# Fitting a minibinder to the helices of a stress-response barrel

The surface this binder covers is mostly helical. It belongs to a stress-response A/B barrel domain-containing protein from Gammaproteobacteria, and it runs from a charged edge, across a proline-rich ridge, to a hydrophobic patch where helices meet a loop and a strand.

The target sequence: MIRHMVMVKLKPGTSKEAQSLFDRFGAMVGSFDGLLGFSGGAYSSPEGINRGFNYGFSMDFRDAAARDRYLPSPEHVAIAQDIGPLLDGSFDDCVVAFDYVC

The starting binder, 76 residues long: MDLIEEIRRLVEELEEEGGASEFILRYARIMLRFLERLGEAEGRRGASREYRQLLRQFREAIRAAIRAARRRRRNQ

Here is the predicted structure of the unmutated complex.
Amino acid sequence: MIRHMVMVKLKPGTSKEAQSLFDRFGAMVGSFDGLLGFSGGAYSSPEGINRGFNYGFSMDFRDAAARDRYLPSPEHVAIAQDIGPLLDGSFDDCVVAFDYVC
Amino acid sequence: MDLIEEIRRLVEELEEEGGASEFILRYARIMLRFLERLGEAEGRRGASREYRQLLRQFREAIRAAIRAARRRRRNQ
């Protein structure tokens, strides 16, 4: 299984937009072959070591082939278009993606 | 024009649209490079069906992104 993790810095006041995007991700679990699960939410730790990243999500793929079909897909690119305006700064400052086998 | 070259031209077209965000432009280039590298690995064997399907899906995705960027520009 591949866990695809993403953290983002979203603009203040965008919680409704963030929830809408997470709902769209979750809806794909039953329809995109090899996408096994989704979770996402706002940062909520008292540790405060999030480096300004205020939202995170993960997607679980059956294998690397499923993840590799997802990333360039029209479904994913459409969501990527809608995330862009919500970022609180540059691409380099506001998005981290990290994948691992599990 | 082969499919990967057609996609490269479409990404350039997306970059020229005034309605596209930095995020989608950077993401499109990252995915294009991924697909180019994958195609290089398959070059001596010829393109697999799976590789060609990825290219067709990404082409569709970029065309949709161009349309969305144009709609955003008109609604300014």

The binder's second helix sets F23 in the patch around the target's F91, Y27 beside the target's H76, and F34 against the target's D68 at the charged edge. Its third helix runs past the target's R69, P72, P74 and V77.

Each mutant below is built on the best design so far, and swaps always name binder residues. All structures and binding effects here come from computation, not measurement.

## The central helix and the hydrophobic patch

If Y27Q+F58L+A61D+A69I is applied to the binder, predicted binding drops steeply. The mutant cannot be placed reliably, so only the old contacts offer clues. Binder Y27 hydrogen-bonds to the target's H76 and L71 backbone, binder F58 rests on target P72, and binder A61 sits against target P74 and V77. Removing the rings and pushing a charge against nonpolar side chains could both be costly.

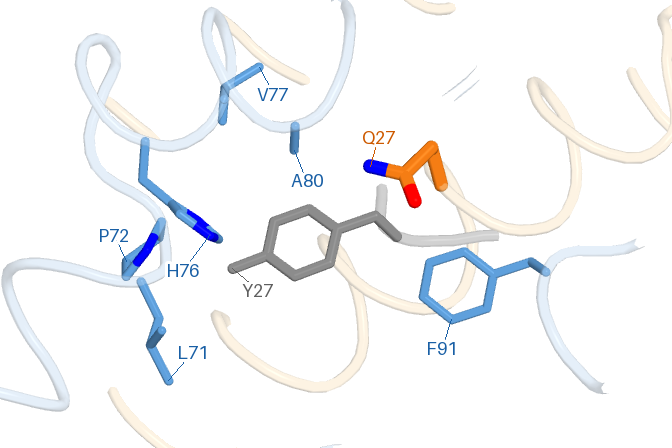
Y27Q beside target L71, H76 and V77, with the old side chain in gray, the new one in orange and target residues in blue. Throughout, dashed lines are the polar contacts of just the one model drawn; the text follows the consensus of the predictions, so the two can differ.

For S21A+F23W, the computed consequence is that binding worsens. Binder F23 nestles among the target's A80, I83, G84, L87, F91 and V95. Tryptophan instead lies against target G84 and P85, hydrogen-bonding to the G84 backbone, which suggests that the larger ring fits the patch poorly. The S21A swap gives up only a glancing contact.

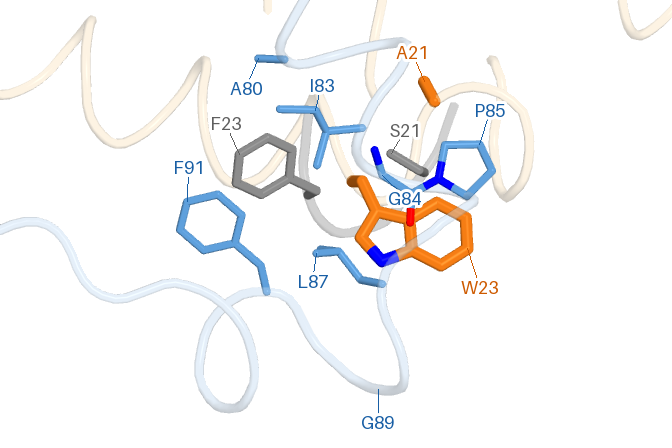
F23W and S21A, with target residues including I83, G84, P85 and F91.

Per the model, E22Y+I24L+I30Y+A61F probably impairs recognition of the target severely. In the starting design, binder E22 and I30 both lean on target F91, with E22 also hydrogen-bonding to its backbone, and binder I24 meets target A80 and Q81. The new aromatic rings may crowd the interface, but there is no trustworthy pose to confirm it.

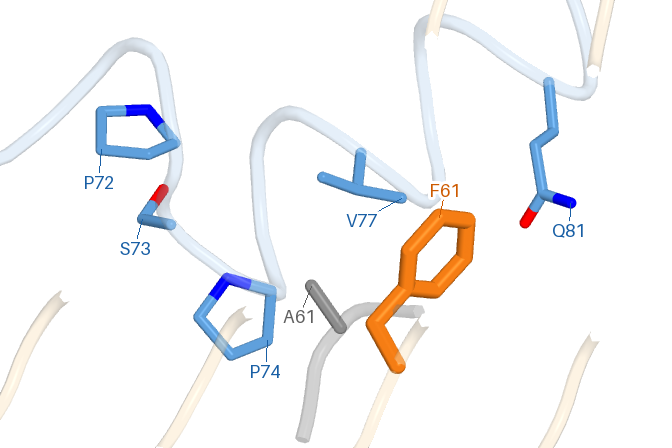
A61F near target P74, V77 and Q81.

As a variant of the best design so far, E22L+L54A+E60Y+A64K is predicted to be a far weaker binder. Leucine at binder position 22 loses the backbone hydrogen bond to target F91, alanine at 54 no longer reaches target R69, and tyrosine at 60 leaves target P74. Binder F23 also slips off target V95. New packing elsewhere apparently fails to compensate.

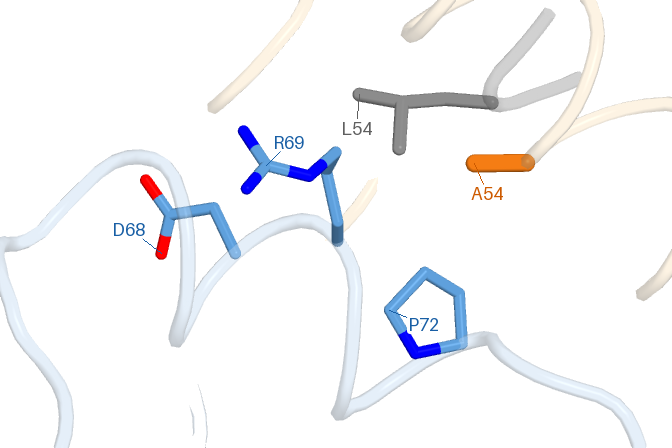
L54A with target D68, R69 and P72.

If the binder takes on E22R+E60S, binding is expected to fall sharply. Neither new side chain keeps a lasting hold on the target, whereas the glutamates lie against its F91 and P74. Arginine cannot stand in for a carboxylate as a hydrogen-bond acceptor, and serine may simply be too short, though their separate effects are unknown.

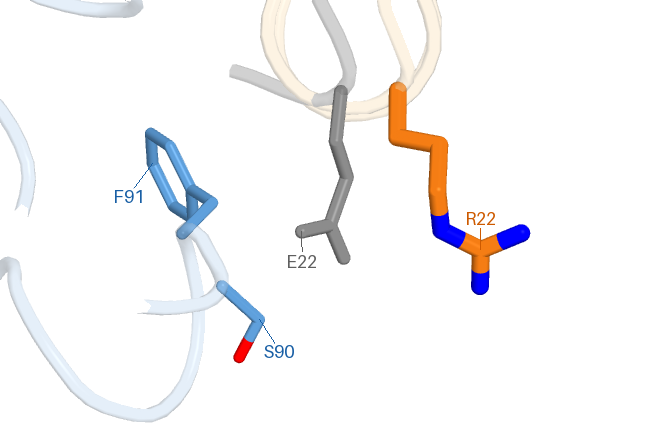
E22R beside target S90 and F91.

## Along the proline ridge and its flanks

With Q57D+A64Q, the modelled result is that binding improves. The contacts do not explain why: both positions only graze the target, near its P74 and Q81, before and after, and binder R72 even loses a salt bridge to target D82. Both swaps are carried forward in what is now the best design so far.

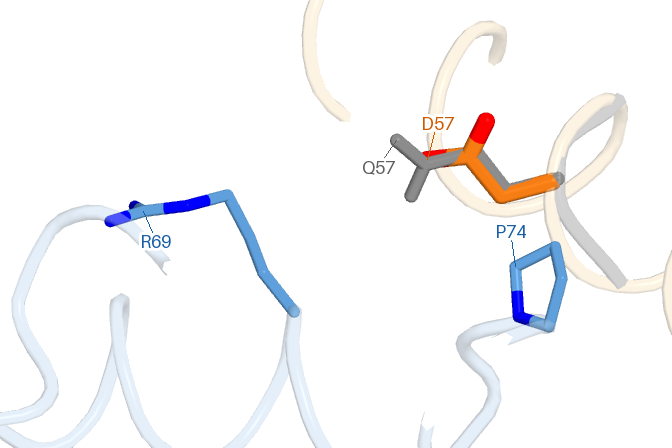
Q57D with target R69 and P74.

The model suggests that F23L+D57M+A61I+Q64I greatly impairs recognition. No dependable pose emerges. Leucine removes the binder's aromatic ring from the hydrophobic patch, while isoleucine adds branched bulk where alanine fits against target P74 and V77. Either could matter, as could replacing the newly adopted polar residues.

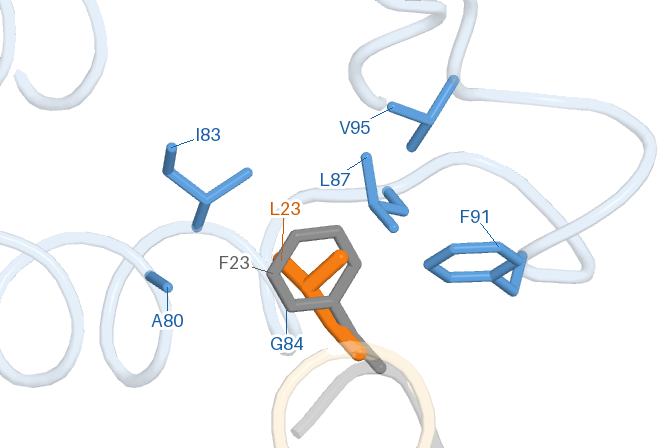
F23L, laid onto the earlier design's pose, among target A80, I83, L87, F91 and V95.

Compared with the best design so far, E22D+E42L+R49P+L54I is a weaker binder in the prediction. Aspartate, a carbon shorter than glutamate, loses the hydrogen bond to the target's F91 backbone. Isoleucine at binder position 54 keeps leucine's contact with target R69. Binder positions 42 and 49 make no lasting target contact, although a proline at 49 could disturb the third helix.

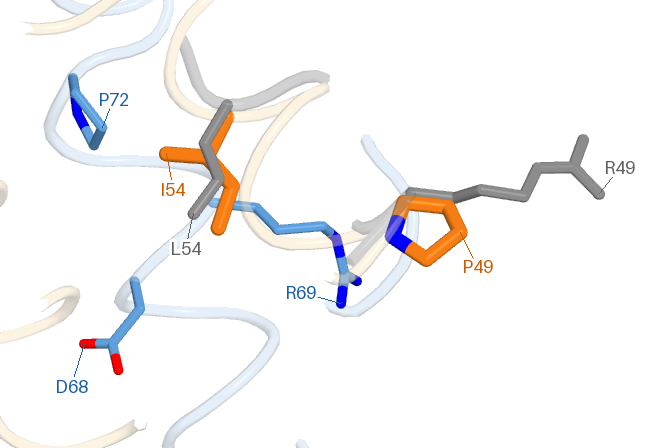
L54I and R49P, with target D68, R69 and P72.

Apply L54D+D57Q, and computed binding goes down a long way. Glutamine restores the binder's original residue at 57 and rests on target P74, while aspartate at 54 only brushes target R69, which the leucine lies against. An acid near an arginine might promise a salt bridge, but none forms. Nonpolar packing seems to suit this spot better, though undoing Q57D may also contribute.

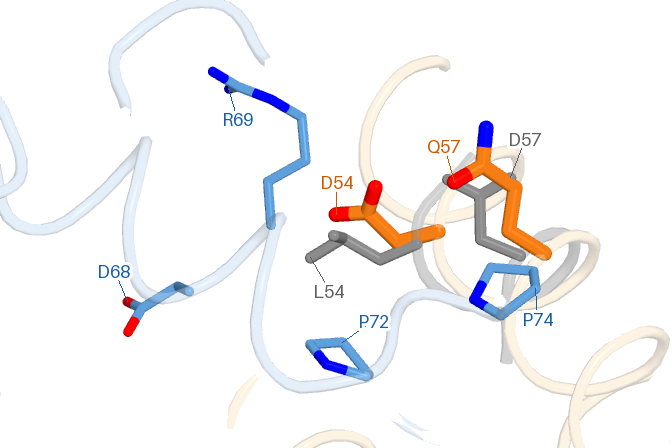
L54D and D57Q near target R69, P72 and P74.

## From the charged edge to the target's Q81

The predicted consequence of L38R+E42L+L54I+A65Q is that binding improves. Binder L38 has no stable target contact, but arginine there forms a salt bridge with target D68. Binder A65 only skims target Q81, whereas glutamine hydrogen-bonds to it and also lies against target V77. These longer polar side chains are plausible sources of the gain, although neither is tested alone. Binder I54 stays on target R69, and L42 stays out of the interface. All four swaps join the best design so far.

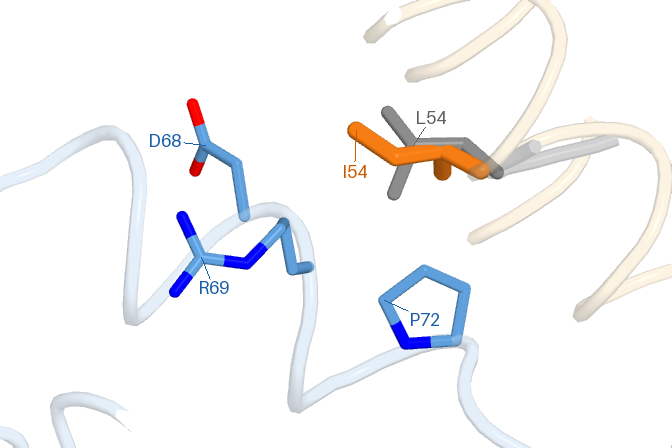
L54I beside target D68, R69 and P72.

According to the model, F23L+E50D+Q65L+R72F probably does heavy damage to recognition. In the best design so far, binder E50 forms a salt bridge with target R69, and the shorter aspartate loses it. Leucine at binder position 65 preserves the packing but cannot hydrogen-bond to target Q81. Leucine at 23 still occupies the hydrophobic patch, yet misses target V95. Even conservative swaps can remove specific interactions.

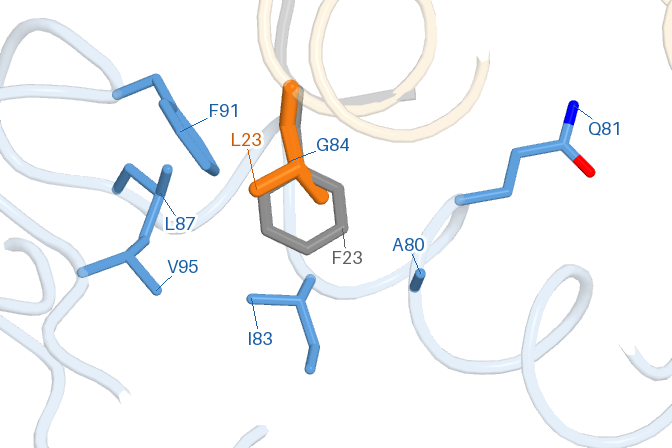
F23L among target A80, I83, L87, F91 and V95.

## The middle of the interface and its margins

Set against the best design so far, Y27H+M31P is expected to bind far more weakly. The mutant has no reliable placement. Histidine may be too short to reproduce tyrosine's hydrogen bonds to target L71 and H76. Proline removes a methionine that covers target L71 and P72, and is likely to disrupt the binder's second helix as well.

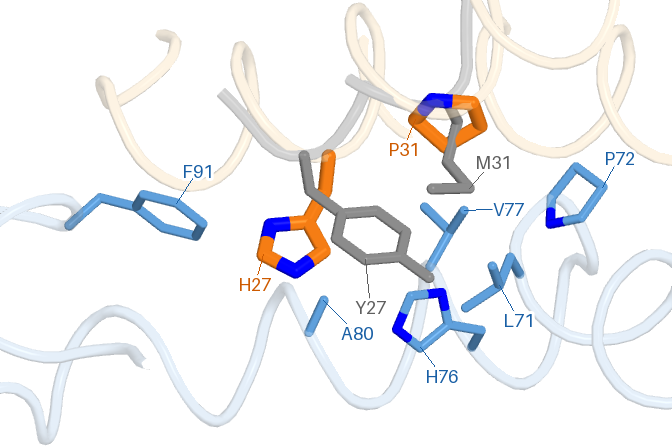
Y27H and M31P with target L71, P72, H76 and V77.

If R38H+D57F is introduced, predicted binding falls heavily. Histidine is shorter than arginine and mostly neutral, making it an unlikely salt-bridge partner for target D68. Phenylalanine adds a large ring where aspartate just skims target P72 and P74. Without a credible pose, both explanations remain guesses.

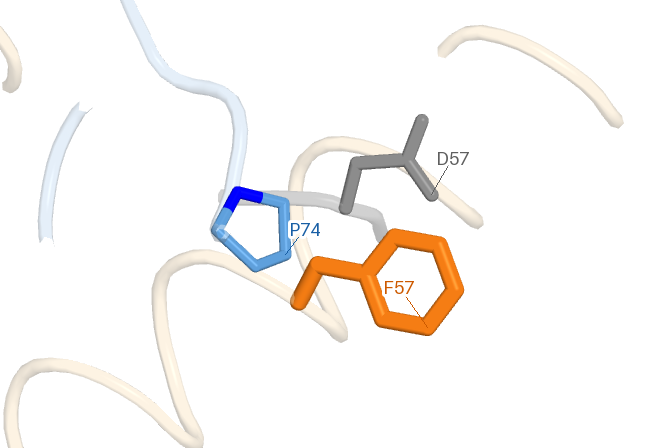
D57F next to target P74.

For E50W+A61F, the calculation says that binding worsens greatly. Tryptophan lies against target D68 and R69 but gives up the salt bridge to R69. Phenylalanine meets target V77 and Q81, abandoning alanine's contact with target P74. Meanwhile binder F23 loses touch with target I83 and V95, hinting that the added bulk shifts the binder on the surface.

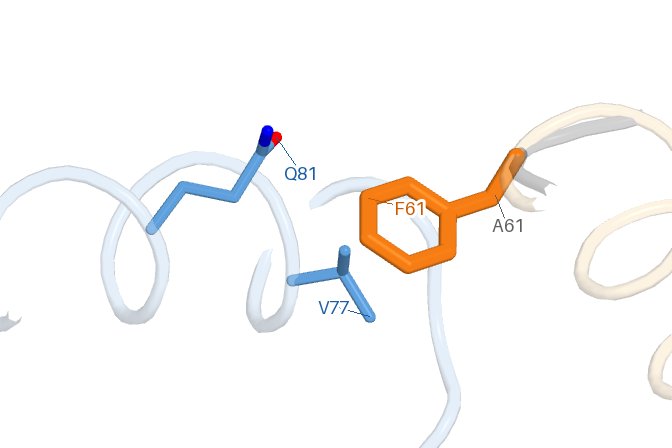
A61F with target V77 and Q81, the old binder laid onto the new pose.

Per the model, I24H+M31I+I54E+A61M probably leaves recognition much poorer. The replaced residues span the site, touching the target's Q81, L71, P72, R69, P74 and V77, and the mutant finds no convincing pose. An acid at binder position 54 and extra bulk at 61 echo earlier setbacks, but no single swap can be blamed.

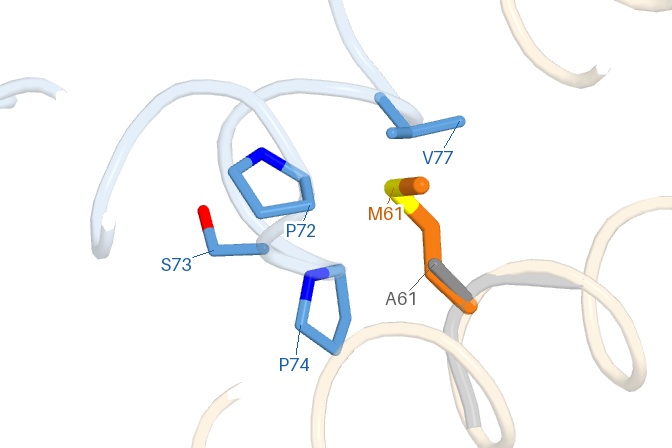
A61M, laid onto the earlier design's pose, near target P72, P74 and V77.

## Around the target's S90 and F91

As a variant of the best design so far, E6Q+E13Q+E22D+R45A is modelled as a weaker binder. Binder positions 6, 13 and 45 have no lasting target contacts, and by now E22 itself only brushes target S90 and F91, so the local contacts explain little. Elsewhere, target Q81 trades its hydrogen bond with binder Q65 for one with binder S21, which may be a poor exchange.

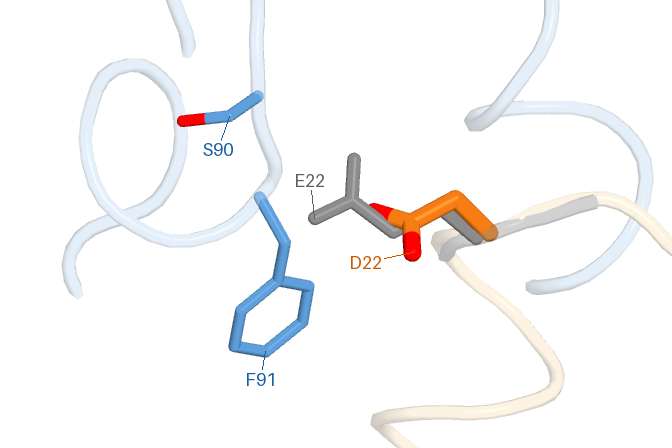
E22D beside target S90 and F91.

If E22L+F23Y+Y27N+E50M is applied, binding is predicted to plunge. No pose is firm enough to interpret. Chemically, tyrosine brings a hydroxyl to the hydrophobic patch, asparagine lacks the ring and reach that binder Y27 uses at target H76, and methionine cannot pair with the charge of target R69.

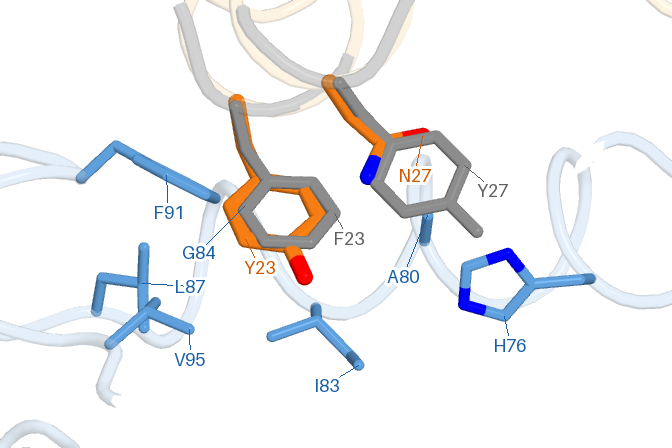
F23Y and Y27N with target residues including H76, I83, F91 and V95.

With E22D+F34A, the computed effect is that binding worsens. Alanine removes the ring that rests on target D68, and aspartate loses glutamate's faint contact with target S90 and F91. Binder Y27 also comes away from target V77. Lost packing is a reasonable explanation, but every mutant containing E22D fares worse, so F34A may not be the cause.

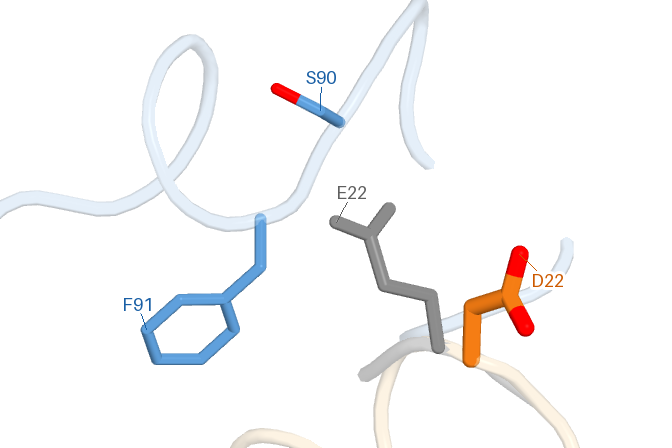
E22D near target S90 and F91.

## The interface as a whole

The best design overall carries L38R+E42L+L54I+Q57D+A64Q+A65Q. It is predicted to bind far better than the starting design, and its interface is modelled with confidence.

Its sequence: MDLIEEIRRLVEELEEEGGASEFILRYARIMLRFLERRGEALGRRGASREYRQILRDFREAIRQQIRAARRRRRNQ

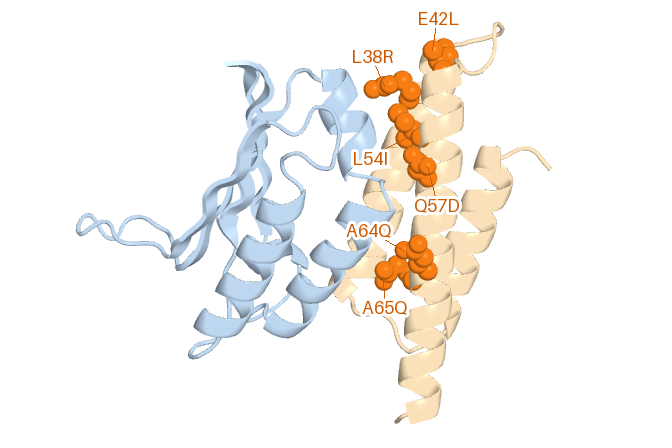
The final complex, with the target in pale blue, the binder in pale orange and the side chains that differ from the start as orange spheres.

The predictions favor an aromatic and hydrophobic core on the binder's second helix. Phenylalanine at 23 reaches into the patch formed by the target's A80, I83, G84, F91 and V95. Tyrosine at 27 combines packing with hydrogen bonds to the target's H76 and L71 backbone. Binder I24, I30, M31 and F34 extend the packing, and binder R26 pairs with target D92. On the third helix, the favored designs keep leucine or isoleucine at 54, phenylalanine at 58 over target P72, glutamate at 60 against target P74, and a small alanine at 61.

Around that core, the predictions favor polar side chains long enough to reach a partner: arginine at binder position 38 for target D68, glutamate at 50 for target R69, and glutamine at 65 for target Q81.

They disfavor mutants that replace binder E22, F23 or Y27, enlarge A61, put an acid at 54, give up the salt bridges at the charged edge, or place proline in a helix. Because every swap comes in company, these preferences are firmest where several mutants and their contacts point the same way.